Q: What is the target, and where does the antibody sit?

A: It is ferrous iron transport protein A from Sedimentisphaera. The site is mostly loops and short helical stretches. Every effect on binding described here, like every structure, comes from prediction rather than experiment.

Q: The target sequence is: MKLTEVPAGKICTIKSISAEDRYLKRFVEMGLRAGACVKVLRFAPLGDPIEVKLGNAFISIRCENAGNIEVDLADISN

The starting antibody Fv is: VH: EVQLVESGGGLVQPGGSLRLSCAASGFTFSEASMVWVRQAPGKGLEWVAFISYDGSEKYYADTMKGRFTISRDNSKNTLYLQMNSLRAEDTAVYYCTRINSETSTFGVWGQGTLVTVSS VL: DIQMTQSPSSLSASVGDRVTITCSASSSIYTVYWYQQKPGKSPKPWIYRVSFLESGVPSRFSGSGSGTDFTLTISSLQPEDFATYYCQHSTYDSVTFGQGTKVEIK

How are the residues named?

A: Numbering runs sequentially along each chain. Antibody residues carry VH or VL, and unlabelled residues belong to the target.

Q: What does VH S104G do in CDR-H3, where the serine only grazes the stretch from F43 to G47?

A: Predicted binding is weaker. Glycine keeps no steady contact, and removing the side chain may also loosen the CDR loop.

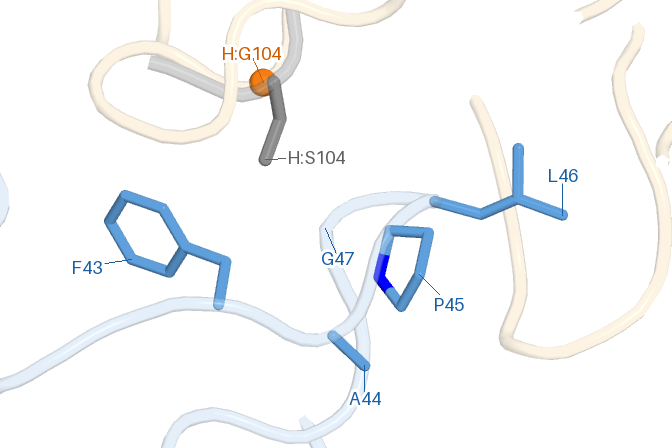
VH S104G beside F43 to G47, with the old side chain gray, the new one orange and target residues blue. Here and below, any dashes link polar atoms that lie close in one sampled model; the discussion ignores those that don't recur across predictions.

Q: Consider VL Y30W with VL Y92N. In CDR-L1, VL Y30 lies against T4, C63, E64 and G67, with a backbone hydrogen bond to T4. In CDR-L3, VL Y92 rests on D48 and R62.

A: Predicted binding is about the same, so the start remains the running best. The asparagine hydrogen-bonds to D48 and R62, and the tryptophan reaches D48 but loses G67 and the T4 bond. Other VL contacts with T4, E5 and P7 disappear, so gains and losses may cancel.

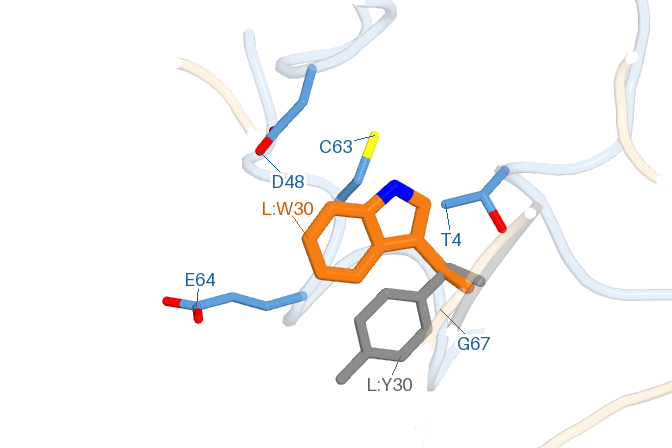
VL Y30W with T4, D48, C63, E64 and G67.

Q: What about VH F50I, VL Y30H and VL Y33Q together? VH F50, in CDR-H2, covers P45 and L46, while VL Y33 skims G47.

A: This candidate has weaker predicted binding. Isoleucine keeps L46 but loses P45, histidine loses C63, and glutamine makes no steady contact. Smaller side chains probably cover the surface less well, though no single mutation can be blamed.

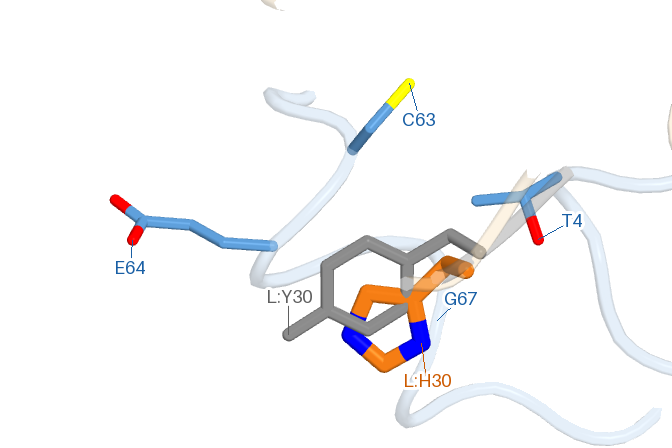
VL Y30H with T4, C63, E64 and G67.

Q: Another candidate combines VH S33N, VH S104G and VL Y92F. VH S33, in CDR-H1, touches P45, and the other two positions face the F43 to G47 stretch and D48 with R62, respectively.

A: Predicted binding is far weaker, with no reliable placement of the antibody. The glycine is unfavorable alone, and asparagine might crowd P45, but there are no contacts to confirm this.

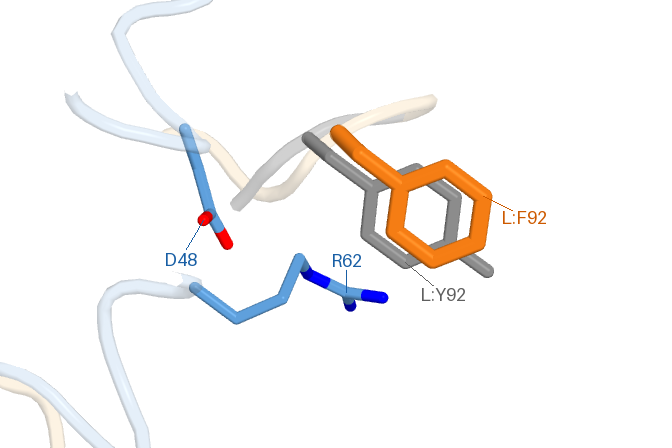
VL Y92F with D48 and R62.

Q: And VL Y30R with VL S90G? The tyrosine covers the patch around T4 and C63, and the CDR-L3 serine touches L46.

A: The result is far weaker predicted binding and an uncertain pose. Despite nearby E64, arginine may be a poor substitute for a flat ring, or glycine may unsettle CDR-L3.

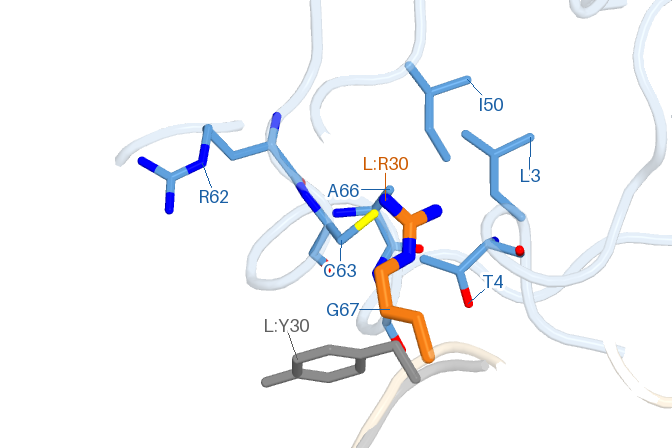
VL Y30R laid onto the earlier design's pose, near T4, R62, C63 and G67.

Q: Suppose that tyrosine changes by VL Y30L, alongside VL T91M, where the threonine brushes L46 and D48.

A: Binding is predicted to be far weaker, again without a trustworthy pose. Leucine may not replace the ring's broad face, but the longer methionine could also be responsible.

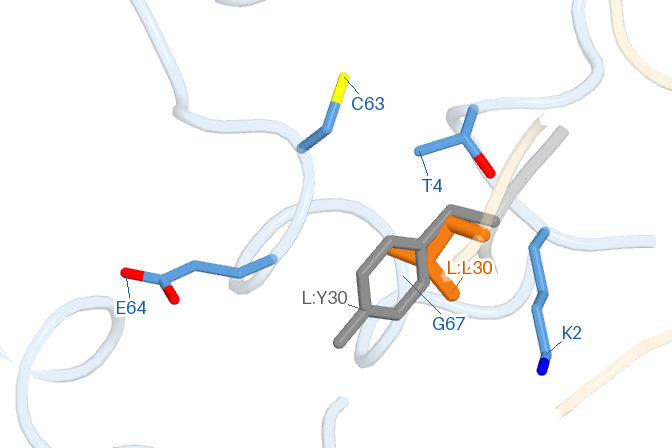
VL Y30L with K2, T4, C63, E64 and G67.

Q: What happens with VL T31V, at a CDR-L1 position that hardly reaches T4?

A: Predicted binding is stronger, and this becomes the running best. Valine packs against C63, and VH S104 gains hydrogen bonds to the backbone of A44 and P45. Exchanging a hydroxyl for a methyl keeps the shape, and probably suits the nonpolar cysteine.

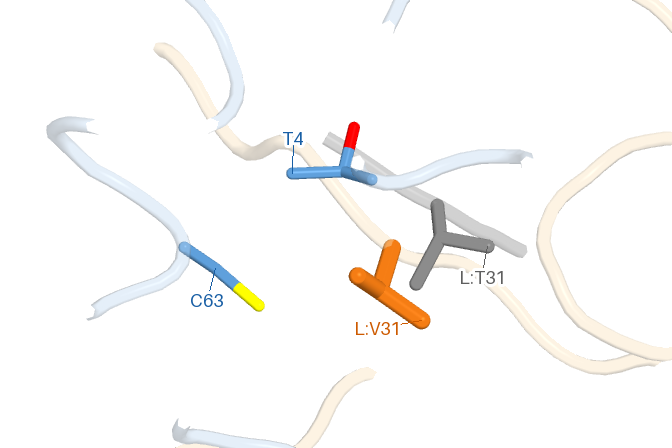
VL T31V with T4 and C63.

Q: How do VH T103D and VH S104T fare? VH T103 has no steady contact, while VH S104 now hydrogen-bonds to the backbone of A44, P45 and G47.

A: They give stronger predicted binding, and both join the running best. The aspartate makes no steady contact either. Threonine packs against F43, P45 and G47 in place of the hydrogen bonds. Its extra methyl may fit this nonpolar stretch, though an indirect effect of the aspartate remains possible.

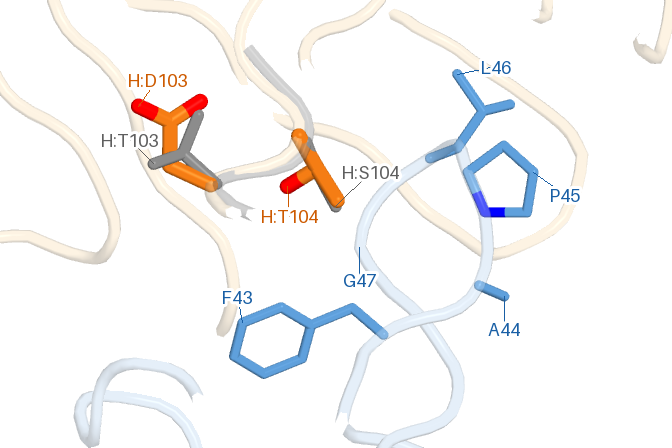
VH S104T and VH T103D with F43 to G47.

Q: Take VL V31T, VL V50T and VL F52N. VL V31 touches C63, and in CDR-L2, VL V50 meets E5 while VL F52 lies on M1 and P7.

A: Predicted binding comes out weaker. Both VL N52 and VL S51 form hydrogen bonds with E5, but the C63 and M1 contacts go. Undoing the helpful valine at VL 31 probably contributes, and the new polar contacts do not compensate.

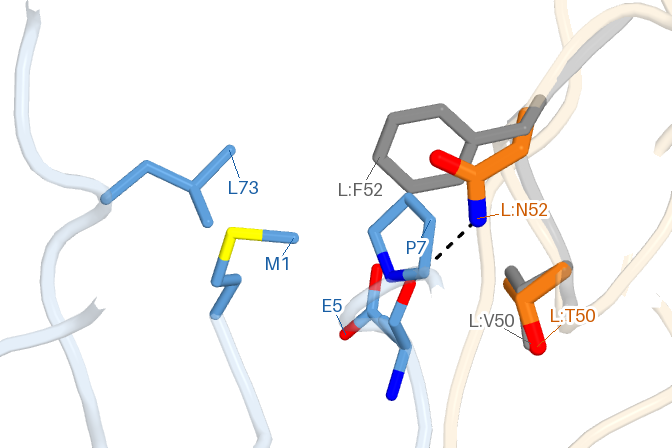
VL F52N and VL V50T with M1, E5, P7 and L73.

Q: What of VL Y33V with VL Y48R? The first tyrosine grazes L46 and G47, and the second, in the framework, rests on P7.

A: Far weaker binding is predicted. Valine has no steady contact and arginine scarcely reaches P7. Although VH E102 gains a backbone bond with A8, VH S33, VH I99 and VH T104 all lose P45. The tyrosines may help position the antibody around that proline.

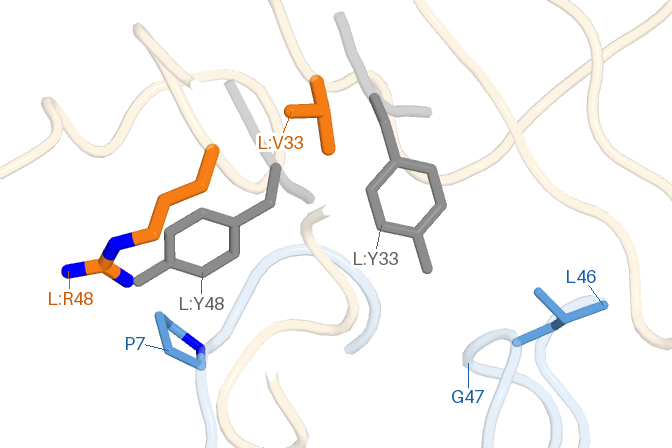
VL Y48R and VL Y33V with P7, L46 and G47.

Q: Now VH F50Y, VL V31L and VL F52L. The old residues touch P45 and L46, C63, and M1 and P7, respectively.

A: With these, predicted binding is stronger, and all three enter the running best. Tyrosine keeps P45 and L46, VL L31 spans G47, D48 and C63, and VL L52 keeps only P7. Neighboring VL residues lose some packing on E5 and P7. The longer reach at VL 31 is a plausible reason, but it is not isolated.

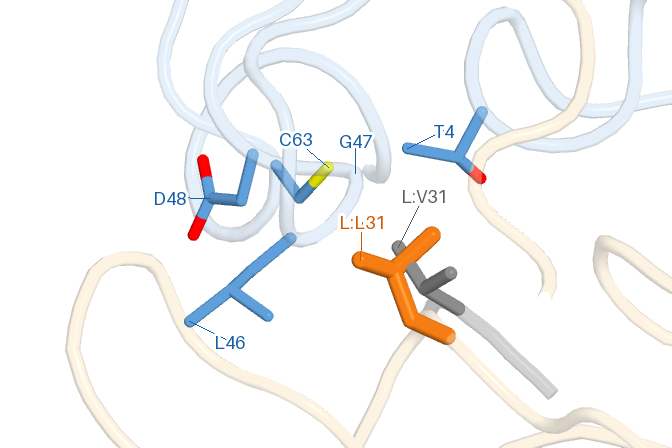
VL V31L with T4, L46, G47, D48 and C63.

Q: What does VL S90Y do, where the serine sits against L46?

A: It makes predicted binding far weaker. Tyrosine still touches L46, and CDR-L2 picks up E5, but VH S33, VH Y50 and VH I99 lose P45. The bulky ring probably pushes the target loop away from VH.

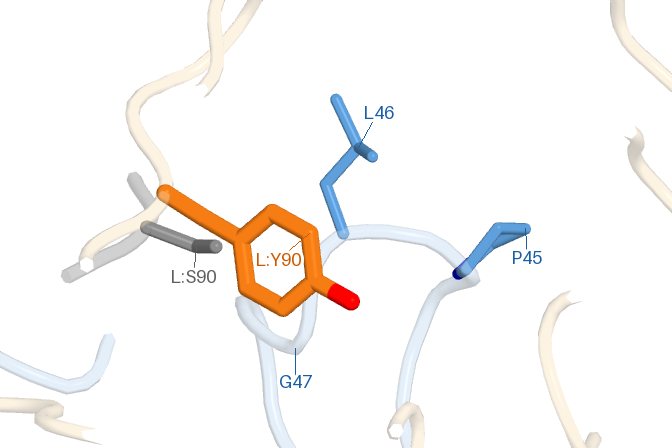
VL S90Y with P45, L46 and G47.

Q: And VH I99R, replacing a CDR-H3 residue that packs against P45?

A: On its own, this mutation leaves predicted binding far weaker and the pose unresolved. A long, charged side chain likely fits poorly against the nonpolar proline ring.

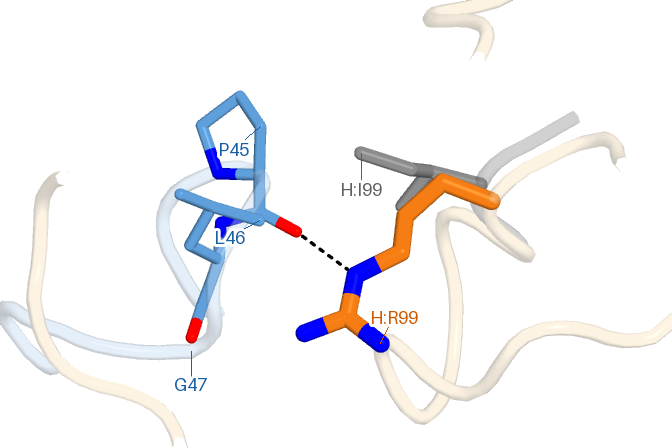
VH I99R with P45, L46 and G47.

Q: Consider VL L31N, VL R49T and VL L52D. The leucines touch G47, D48 and C63, and P7, respectively. VL R49 lies on F43 and hydrogen-bonds to the backbone of T4 and G47.

A: Predicted binding becomes far weaker, and no dependable pose emerges. Threonine is probably too short to bridge those backbones, and both leucines give way to polar groups. Their separate effects are unknown.

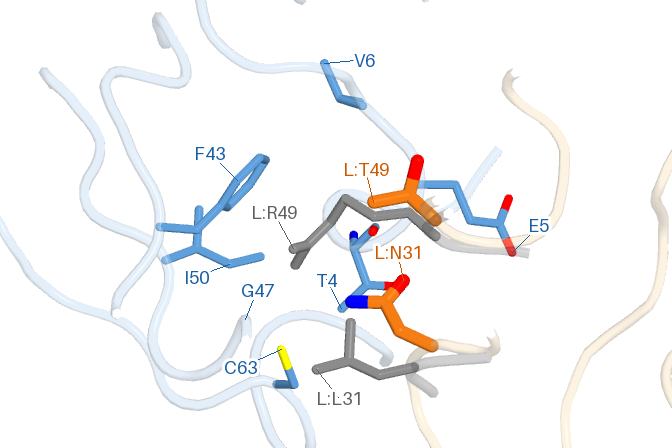
VL R49T and VL L31N laid onto the earlier design's pose, near T4, F43, G47 and C63.

Q: What about VH S33L, at the P45 contact, with VL L31Y, at the contact with G47, D48 and C63?

A: Here too predicted binding is far weaker, with no settled placement. Both side chains grow, so crowding at either position is plausible.

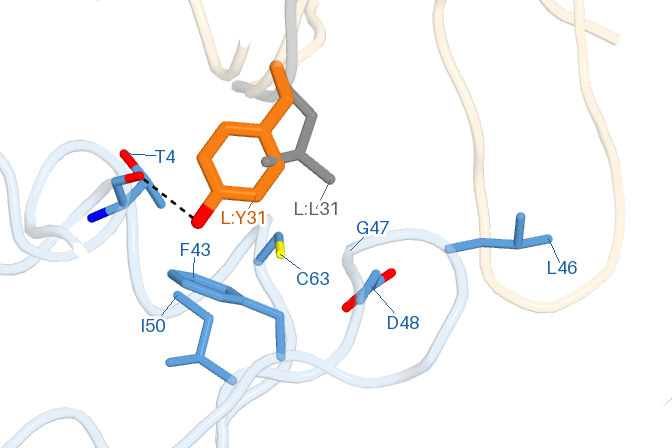
VL L31Y with neighbors including T4, G47, D48 and C63.

Q: Which design is best overall?

A: It carries VH F50Y, VH T103D, VH S104T, VL T31L and VL F52L. Its predicted binding is far stronger than the start's, and its interface is modelled with confidence.

Its sequence is: VH: EVQLVESGGGLVQPGGSLRLSCAASGFTFSEASMVWVRQAPGKGLEWVAYISYDGSEKYYADTMKGRFTISRDNSKNTLYLQMNSLRAEDTAVYYCTRINSEDTTFGVWGQGTLVTVSS VL: DIQMTQSPSSLSASVGDRVTITCSASSSIYLVYWYQQKPGKSPKPWIYRVSLLESGVPSRFSGSGSGTDFTLTISSLQPEDFATYYCQHSTYDSVTFGQGTKVEIK

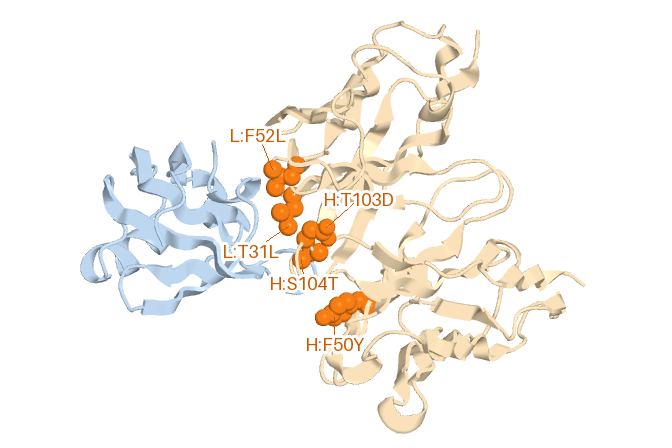
The final complex, with the target pale blue, the antibody pale orange and side chains that differ from the start as orange spheres.

Q: What does this target want from a binder?

A: The predictions favor a snug, largely nonpolar fit around P45 and L46. That comes from small serines at VH 33 and VL 90, an aromatic ring at VH 50, isoleucine at VH 99, threonine at VH 104 and valine at VL 95.

Around C63, they favor a large aromatic at VL 30 and a medium aliphatic side chain at VL 31. VL R49 links the backbones of T4 and G47, VL L52 covers P7, and VL Y92 meets D48 and R62, where asparagine may also be tolerated.

They argue against bulk at VL 90, arginine at VH 99 and glycine at VH 104. Less certainly, because those mutations come in groups, they discourage enlarging VH S33, replacing both VL Y33 and VL Y48, and trading nonpolar packing for polar contacts.